# Antibody Fv substitutions against a polymerase nucleotidyl transferase domain-containing protein

Target sequence: MIRVILTQLTKEKGIKIDDICDQNGISYLGLFGSVARGEENGESDIDLLVKFDEKSKIGLFELDKIQRELEMRFGRKVDLVTKMNKYIKPEVVADIRTLYEK

Starting Fv: VH: EVQLLESGGGLVQPGGSLRLSCAASGFTFSSSSMSWVRQAPGKGLEWVSAIRAEDGRTYYADSVKGRFTISRDNSKNTLYLQMNSLRAEDTAVYYCARILDPGSSTFDLWGRGTLVTVSS VL: QSVLTQPPSVSAAPGQKVTISCSGSSSNIGIFSVSWYQQLPGTAPKLLIYDNNERASGIPDRFSGSKSGTSATLGITGLQTGDEADYYCGTLDLNRKEEVFGGGTKLTVL

The two are predicted to dock like this:
């Protein structure tokens, strides 16, 4: 099952996320999960690994803003995590697609 | 002189409704994001809801989403919590709290609380 | 079930030092700032510490906070009988998208 979902979500559709990341102190944003593996069914959530700058202060309002802006850009629900479950390490790490890195 | 004062608590049956008010004084209420935090008798603190000053966006704990509505009237310096479909587990002292800017995870001013009892 | 774990109680003599721990996870304390609140008997909570280690206005310097990894600590030196209270840590949790609190620690000054 070869899908160019990542390209369609970020490149072909013209999705830009660098401004969201720069404005909110995000140092890394990586796509993983079913969309990153090309296994999504068009309704799958977008799973994102996020890292913040050490000096960022992110509260409820900033987190909500980040999530809403990402959801608008991707056109789907976004699930943000800061650490992947260690029980899914090798396969998930191989499938991560970096979307933003400072 | 800076204070928050809650009112509207009382005894209500399951399935009932109450509206809490929180009167603010001594600070610029319209510029302050606000929250409700509750404490069941003999238990710890539980966050309930918040409202952002800048755009009025509202936020809810999953335990109250769909049943509670936070709102504010800046002309009256008053925060509200409309509580519908009340359950026994909603029994608590409800505190009005001001959110410290920036960073919304900190509550720097608290009211005295108002008791809500949900019982048959 | 509190998302953040605190010891249920701690005690020490007047003039002594005590620490209160708050254990969380990588989805809360690991990435977000921690605050601490004091609740004297029969009163509302009062902010002690915010941004992990900053004292709120009017809080004496015998109160301190720190954070390491997924845990936070409130330190109180020079204990006074007026410090008998419940103490709560609080932070944001990414998975819940909610503010979360520890279960509280009752401090007794013997």

The target was a polymerase nucleotidyl transferase domain-containing protein from Bacteria candidate phyla. The site comprised a helix bearing target Leu60, Phe61, Leu63 and Asp64, the preceding loop with Lys57 and Ile58, and a strand leading through Leu80 and Val81 to Thr82. The starting heavy chain faced the helix, while the light chain spanned loop, helix and strand. Numbering is sequential along each chain and follows no antibody scheme.

Nothing was assayed: all structures and binding effects were predicted by a model. Each step was made on the best design so far, the incumbent, and compared with it.

## The helix face and neighbouring strand

In step 1, carrying heavy-chain p.Tyr59Val + light-chain p.Phe32Leu made the binder's predicted affinity fall steeply. Heavy-chain Tyr59, in CDR-H2, had lain against target Leu60, Phe61 and Asp64 and hydrogen-bonded to the aspartate. Valine, short and without a hydroxyl, lost that bond and the leucine contact. In CDR-L1, the new leucine only grazed target Ile58, where phenylalanine had packed. Losing either ring may have loosened the fit.

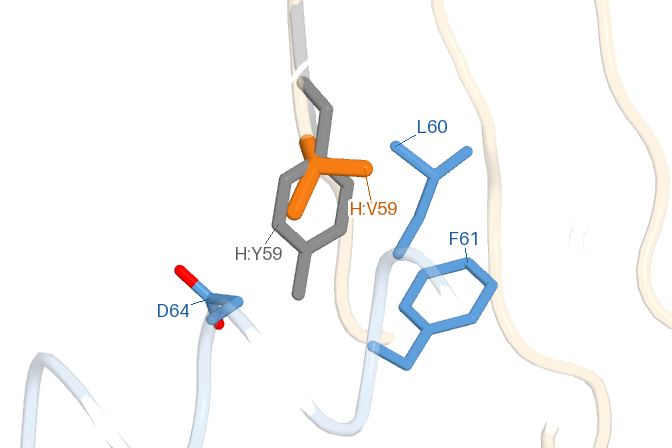
Heavy-chain p.Tyr59Val beside target Leu60, Phe61 and Asp64, with the old side chain gray, the new one orange and target residues blue. Only one of the repeated predictions is pictured each time, with dashes for its possible hydrogen bonds; the text follows the consensus of the predictions, so the two can differ.

By the model's reckoning, the step 2 variant, heavy-chain p.Ser104Thr + light-chain p.Phe32Leu, was a weaker binder than the incumbent. The CDR-H3 substitution removed a faint touch on target Gly59. The leucine reached target Ile58 this time, but light-chain Leu94 shifted from target Leu80 and Val81 to Phe52, and light-chain Ser26 lost its hydrogen bond to target Thr82. New polar contacts elsewhere apparently did not compensate.

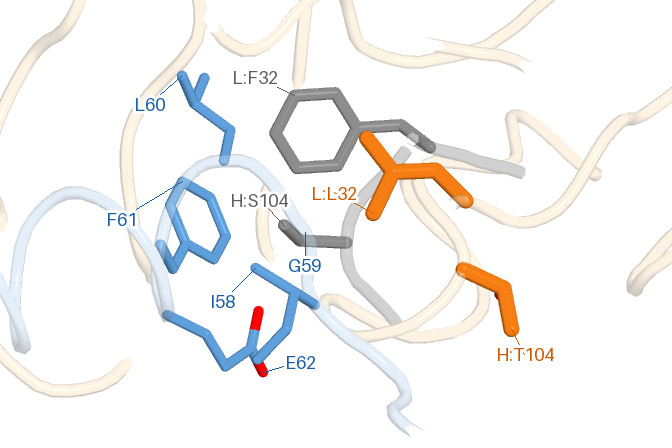
Heavy-chain p.Ser104Thr + light-chain p.Phe32Leu with target Ile58 through Glu62.

Step 3, heavy-chain p.Ala50Phe + light-chain p.Leu94Trp, made the Fv bind far worse in the prediction. Heavy-chain Ala50 had brushed target Leu60 and Phe61, while light-chain Leu94, in CDR-L3, had nestled among target Leu63, Leu80, Val81 and Thr82. Two much larger side chains may have crowded the site, but no reliable complex emerged to confirm this.

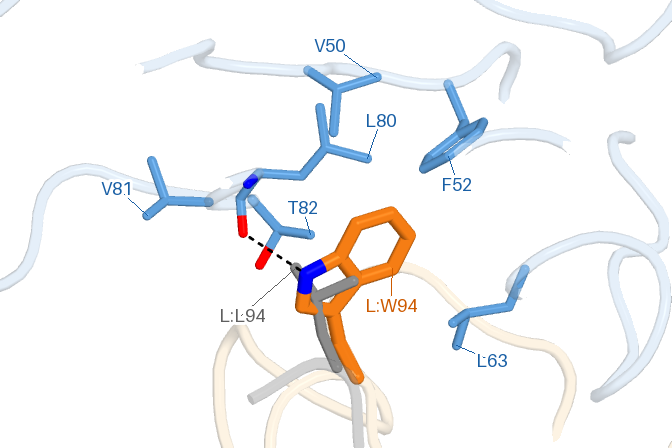
Light-chain p.Leu94Trp with target Phe52, Leu63, Leu80 and their neighbours.

Step 4 was light-chain p.Phe32Tyr + p.Leu94Ile. Predicted outcome: a large loss of affinity. The first substitution added a hydroxyl to the ring that had met target Ile58, and the second moved a branch point in the side chain facing the target strand. The model could not place this Fv with confidence, so the cause remained unclear.

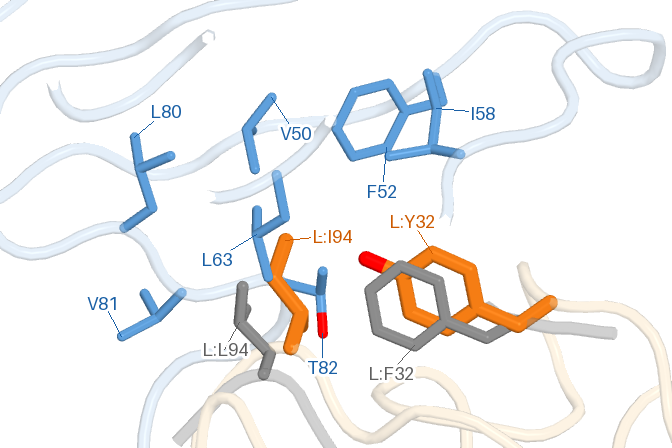
Light-chain p.Phe32Tyr + p.Leu94Ile with target Ile58, Leu63, Leu80 and nearby residues.

With heavy-chain p.Tyr59Asn + p.Ser105Thr, in step 5, affinity was expected to fall. Asparagine kept the tyrosine's contact with target Leu60 but reached neither Phe61 nor Asp64. The CDR-H3 threonine, like the serine before it, only skimmed the target loop. Reduced coverage of the helix therefore seemed the likelier cause.

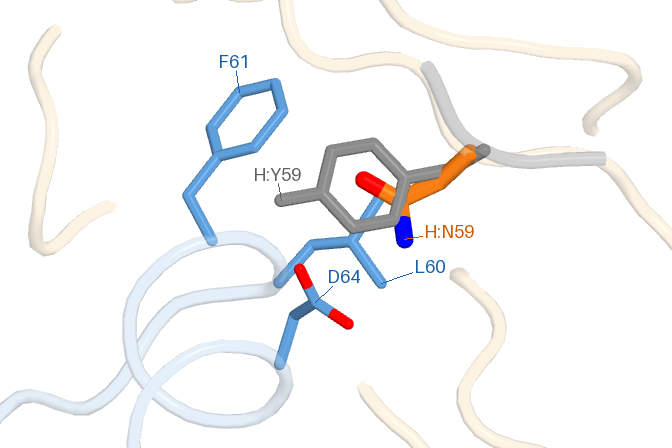
Heavy-chain p.Tyr59Asn with target Leu60, Phe61 and Asp64.

## Around target Lys57, Phe61 and Thr82

The model rated step 6, heavy-chain p.Arg52Val + light-chain p.Asp51Glu, a much weaker binder than the incumbent. In CDR-H2, valine rested on target Phe61 as arginine had. In CDR-L2, the longer glutamate preserved the salt bridge to target Lys57 and added packing against it. These contacts did not explain the drop.

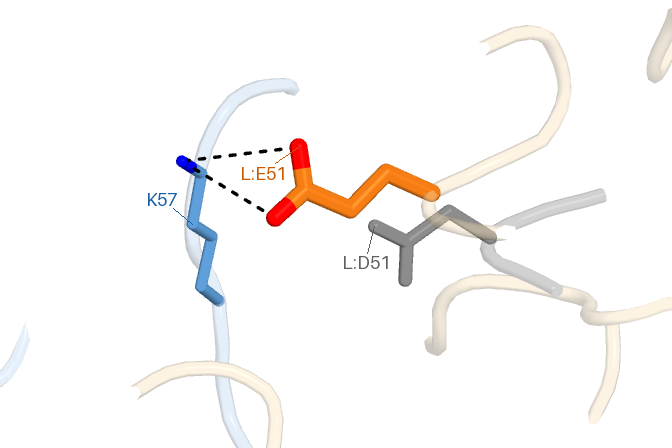
Light-chain p.Asp51Glu with target Lys57.

In step 7, heavy-chain p.Arg57Lys + light-chain p.Leu94Ser worsened modelled binding. The CDR-H2 lysine formed a salt bridge with target Asp64, but stopped packing on target Arg68 while remaining near its like charge. The serine hydrogen-bonded to target Thr82 and gave up Leu63, Leu80 and Val81. A small polar group was probably a poor exchange for leucine on that hydrophobic patch.

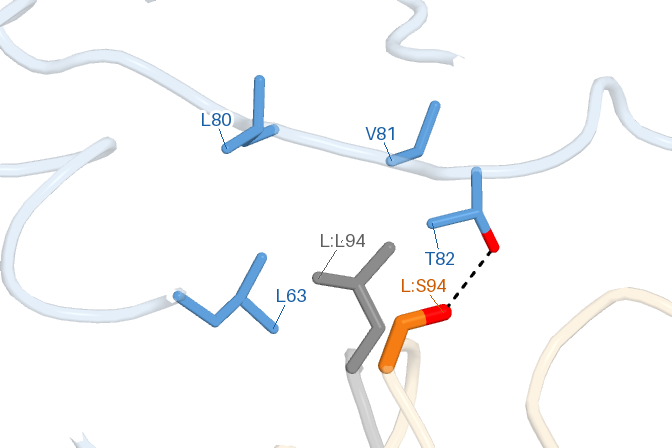
Light-chain p.Leu94Ser with target Leu63, Leu80, Val81 and Thr82.

Step 8 was heavy-chain p.Arg52Asn + light-chain p.Ser33Lys. Predicted outcome: a gain of affinity. Asparagine kept the contact with target Phe61 using a smaller, neutral side chain. In CDR-L1, where serine had made no stable contact, lysine lay against target Lys57, presumably through its hydrocarbon stem, since both tips are positive. Light-chain Ser26 also gained a hydrogen bond to target Thr82. Either substitution could have been responsible, and both were carried forward in the new incumbent.

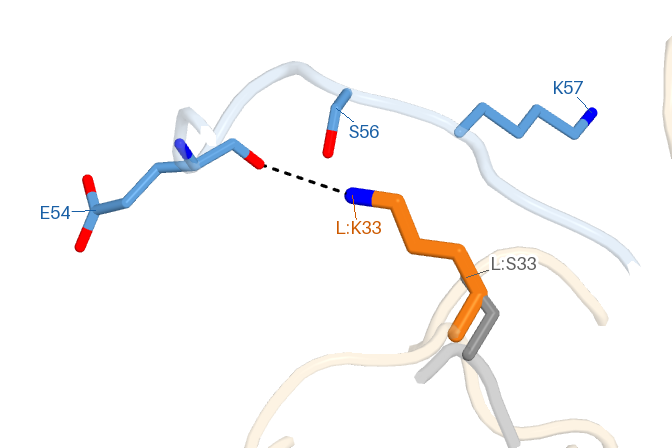
Light-chain p.Ser33Lys with target Glu54, Ser56 and Lys57.

When the binder carried heavy-chain p.Tyr59Ser + light-chain p.Leu94Tyr, in step 9, its computed affinity fell. The new light-chain tyrosine retained the leucine's contacts, reached target Thr82 and hydrogen-bonded to the backbone of target Leu80. The serine, however, held only target Leu60, and heavy-chain Ser33 and Ile99 also came away from target Phe61. Losses on the helix may have outweighed additions on the strand.

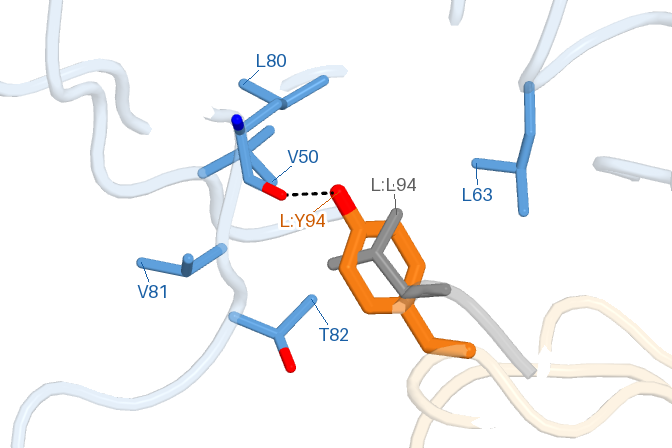
Light-chain p.Leu94Tyr with target Val50, Leu63 and Leu80 through Thr82.

As modelled, the step 10 variant, heavy-chain p.Asn52Ile + light-chain p.Asp51Glu, bound far more weakly than the incumbent. Isoleucine still met target Phe61 and glutamate still paired with target Lys57, so the contacts again offered no explanation. As in step 6, the glutamate came with a beta-branched residue at heavy-chain position 52, and their effects could not be separated.

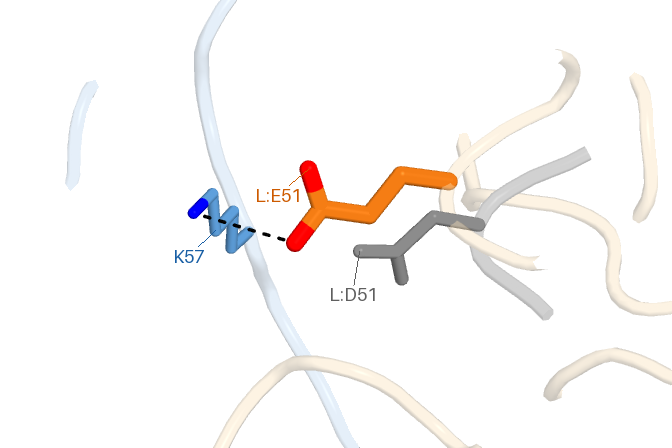
Light-chain p.Asp51Glu beside target Lys57.

## The helix flanks and adjoining loop

Step 11, heavy-chain p.Ser33Ala + light-chain p.Lys97Phe, made little difference to predicted binding. In CDR-H1, alanine met target Phe61 as serine had, suggesting that the hydroxyl was dispensable. In CDR-L3, phenylalanine traded the lysine's contact with target Gln67 for Leu60, Leu63 and Asp64. The broader packing brought no evident benefit, and neither substitution was kept.

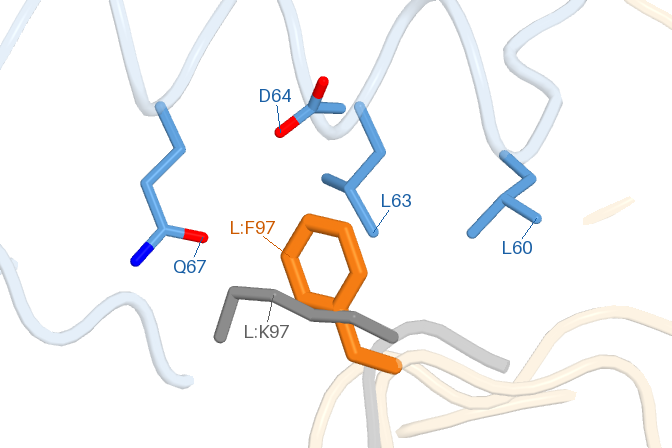
Light-chain p.Lys97Phe with target Leu60, Leu63, Asp64 and Gln67.

Step 12 was heavy-chain p.Thr106Ala + light-chain p.Ile31Ser. Predicted outcome: a gain of affinity. The CDR-H3 position made no lasting target contact before or after. Light-chain Ile31 had pressed on target Phe52 and Thr82, which serine only brushed. Meanwhile, light-chain Phe32 reached target Phe52, and light-chain Ser27 gained a backbone hydrogen bond to target Thr82. The smaller residue may have let CDR-L1 settle closer, although an indirect effect of the alanine was also possible. Both substitutions joined the incumbent.

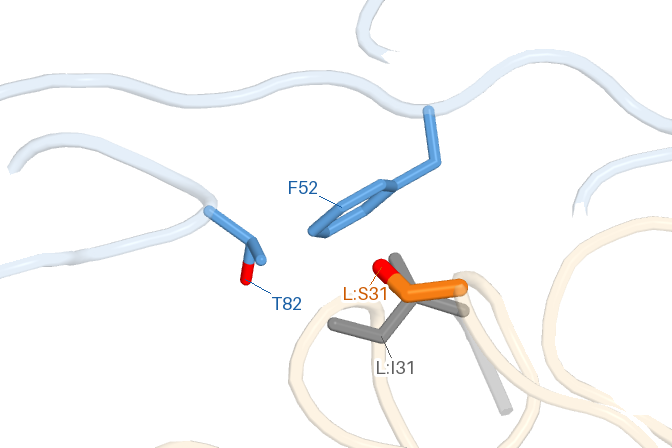
Light-chain p.Ile31Ser with target Phe52 and Thr82.

With heavy-chain p.Tyr59Lys + light-chain p.Leu92Lys, in step 13, affinity was predicted to fall sharply. Light-chain Leu92, in CDR-L3, had covered target Gly59, Leu60 and Leu63, next to the tyrosine's patch of helix. No trustworthy binding arrangement was found for the variant. Placing two charges against this largely nonpolar surface was plausibly costly, because each would have to shed water.

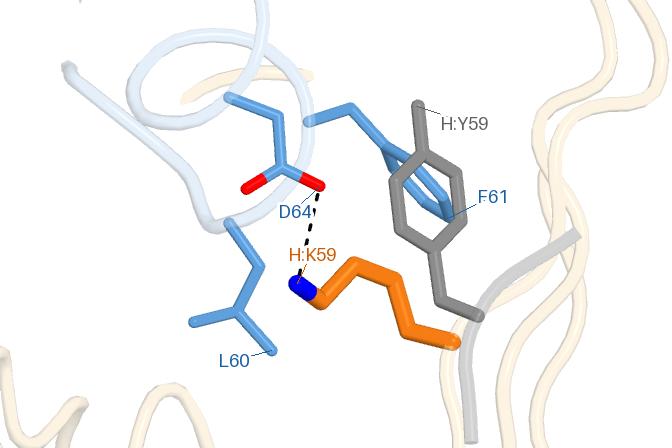
Heavy-chain p.Tyr59Lys with target Leu60, Phe61 and Asp64.

By the model's estimate, step 14, heavy-chain p.Ala50Gly + p.Asn52Pro, gave about as good a binder as the incumbent. Glycine lost most of the alanine's contact with target Phe61, while proline maintained the asparagine's. Heavy-chain Gly103 and light-chain Glu99 gained hydrogen bonds to the target backbone, but light-chain Lys33 left target Lys57. These shifts may have cancelled out, and the incumbent stayed.

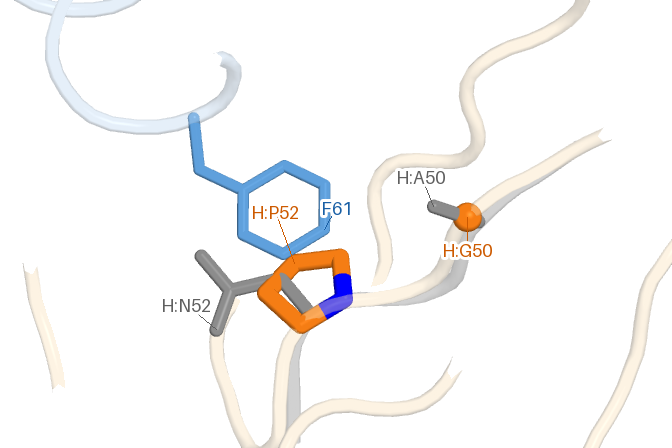
Heavy-chain p.Ala50Gly + p.Asn52Pro with target Phe61.

In step 15, heavy-chain p.Asp55Thr + p.Gly103Lys left computed binding about the same. The CDR-H2 threonine lost the aspartate's glancing contact with target Arg68. In CDR-H3, where glycine had only skirted the target, lysine lay against target Lys57 and Glu62 and formed a backbone-to-backbone hydrogen bond with Gly59. Having neighbours of both charges may have limited any benefit. The pair was not retained.

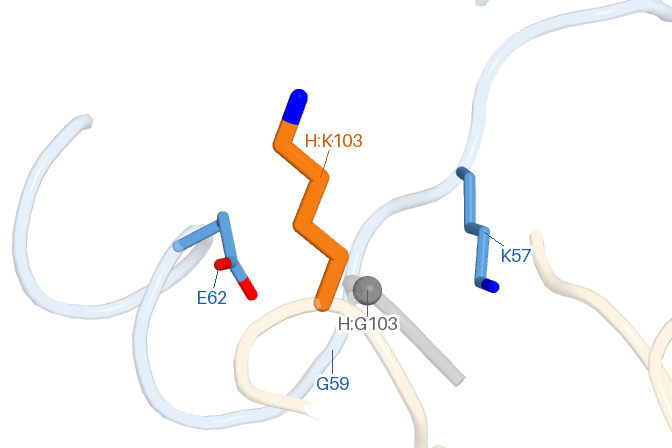
Heavy-chain p.Gly103Lys with target Lys57, Gly59 and Glu62.

## The surfaces at target Leu80 and Asp64

Step 16 was light-chain p.Leu94Trp + p.Lys97Tyr. Predicted outcome: a large loss of affinity. Tryptophan kept the leucine's contacts with target Leu63 and Leu80, added Val81 and hydrogen-bonded to the strand backbone. Tyrosine packed and hydrogen-bonded along the target helix, which lysine had scarcely reached. However, light-chain Ser26 and Ser27 lost hydrogen bonds to target Thr82, and light-chain Phe32 left target Phe52. The bulkier CDR-L3 seemed to gain its contacts at the expense of CDR-L1.

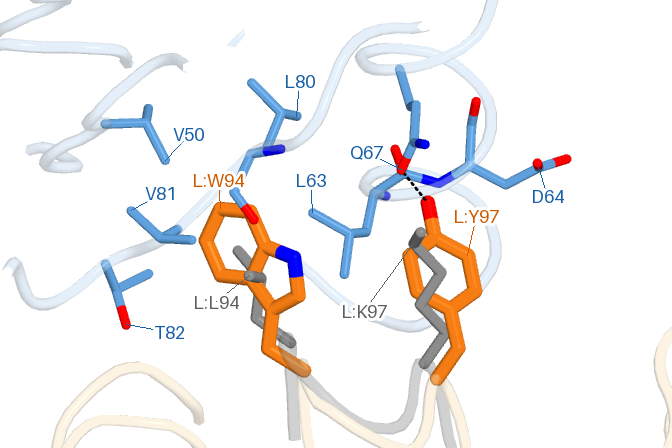
Light-chain p.Leu94Trp + p.Lys97Tyr with target Leu63, Asp64, Gln67, Leu80 and their neighbours.

For a binder carrying heavy-chain p.Asn52Asp + light-chain p.Leu94Ile, in step 17, predicted affinity held roughly steady. Aspartate stayed against target Phe61, and isoleucine kept target Leu63 and Leu80 while adding Thr82. Both replacements were close in size to their predecessors, which may explain the tolerance. This cast suspicion on the tyrosine in step 4, though the background had since changed. The incumbent remained.

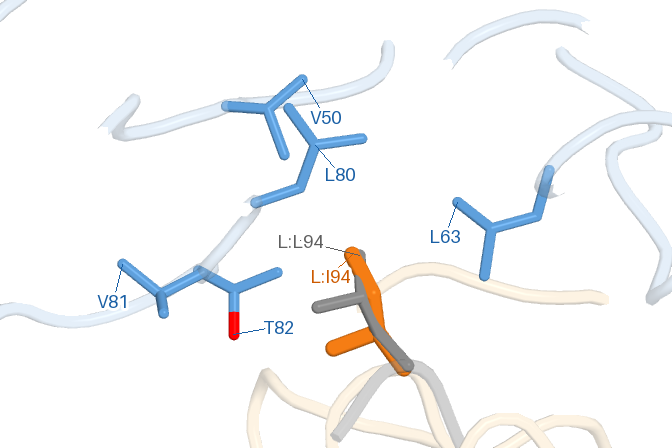
Light-chain p.Leu94Ile with target Val50, Leu63 and Leu80 through Thr82.

The model judged step 18, heavy-chain p.Asp55Thr + p.Tyr59Ile, about as strong a binder as the incumbent, which it did not replace. Threonine again made no stable contact. Isoleucine lost the hydrogen bond to target Asp64 but, unlike valine, asparagine or serine, still covered target Leu60, Phe61 and Asp64 together. That coverage may have mattered more than the hydroxyl, although a new salt bridge from heavy-chain Arg57 to target Asp64 could have compensated.

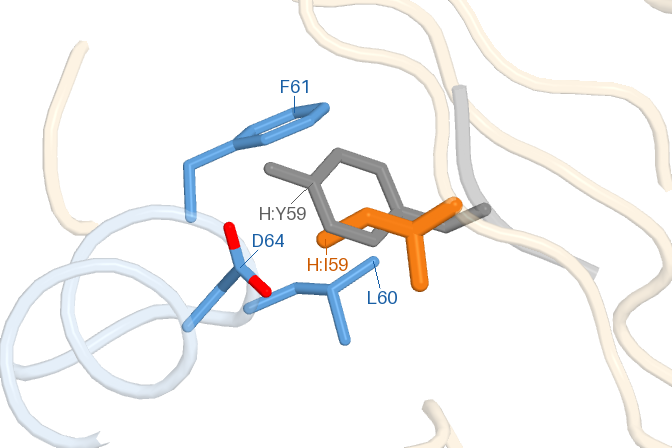
Heavy-chain p.Tyr59Ile with target Leu60, Phe61 and Asp64.

## The whole interface

The best design was the one from step 12, carrying heavy-chain p.Arg52Asn + p.Thr106Ala and light-chain p.Ile31Ser + p.Ser33Lys. It was predicted to bind far better than the starting Fv, and its interface was modelled with confidence.

Final Fv: VH: EVQLLESGGGLVQPGGSLRLSCAASGFTFSSSSMSWVRQAPGKGLEWVSAINAEDGRTYYADSVKGRFTISRDNSKNTLYLQMNSLRAEDTAVYYCARILDPGSSAFDLWGRGTLVTVSS VL: QSVLTQPPSVSAAPGQKVTISCSGSSSNIGSFKVSWYQQLPGTAPKLLIYDNNERASGIPDRFSGSKSGTSATLGITGLQTGDEADYYCGTLDLNRKEEVFGGGTKLTVL

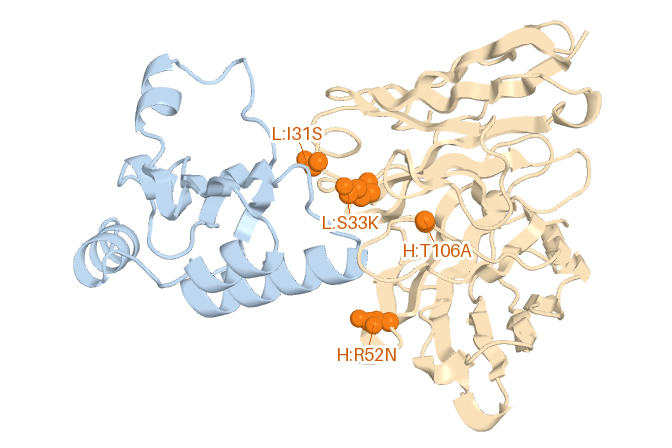
The whole final complex, with the target pale blue, the binder pale orange and side chains that differ from the start as orange spheres.

On the target helix, the predictions favored hydrophobic cover of Leu60, Phe61 and Leu63, supplied by heavy-chain Trp47, Tyr59 and Ile99 and light-chain Leu92 and Leu94. Heavy-chain position 59 appeared to need a side chain spanning its whole patch, as tyrosine and isoleucine did. Light-chain position 94 suited a medium aliphatic residue bridging target Leu63 and Leu80. Beside target Phe61, the preference was for a small residue at heavy-chain position 50 and asparagine at 52, where aspartate and proline were also tolerated.

At the target's loops, the predictions favored light-chain Phe32 on target Phe52 and Ile58, a small light-chain residue 31, CDR-L1 hydrogen bonds to target Thr82, and light-chain Lys33 and Asp51 around target Lys57.

They disfavored aromatic bulk or serine at light-chain position 94, replacement of light-chain Phe32, short side chains at heavy-chain position 59, lysines there and at light-chain position 92, and light-chain Glu51 combined with heavy-chain Val52 or Ile52. Every step changed two residues, so these single-position preferences remain inferences. Overall, the predictions favored keeping the target's helix and loops engaged together over adding contacts at one spot.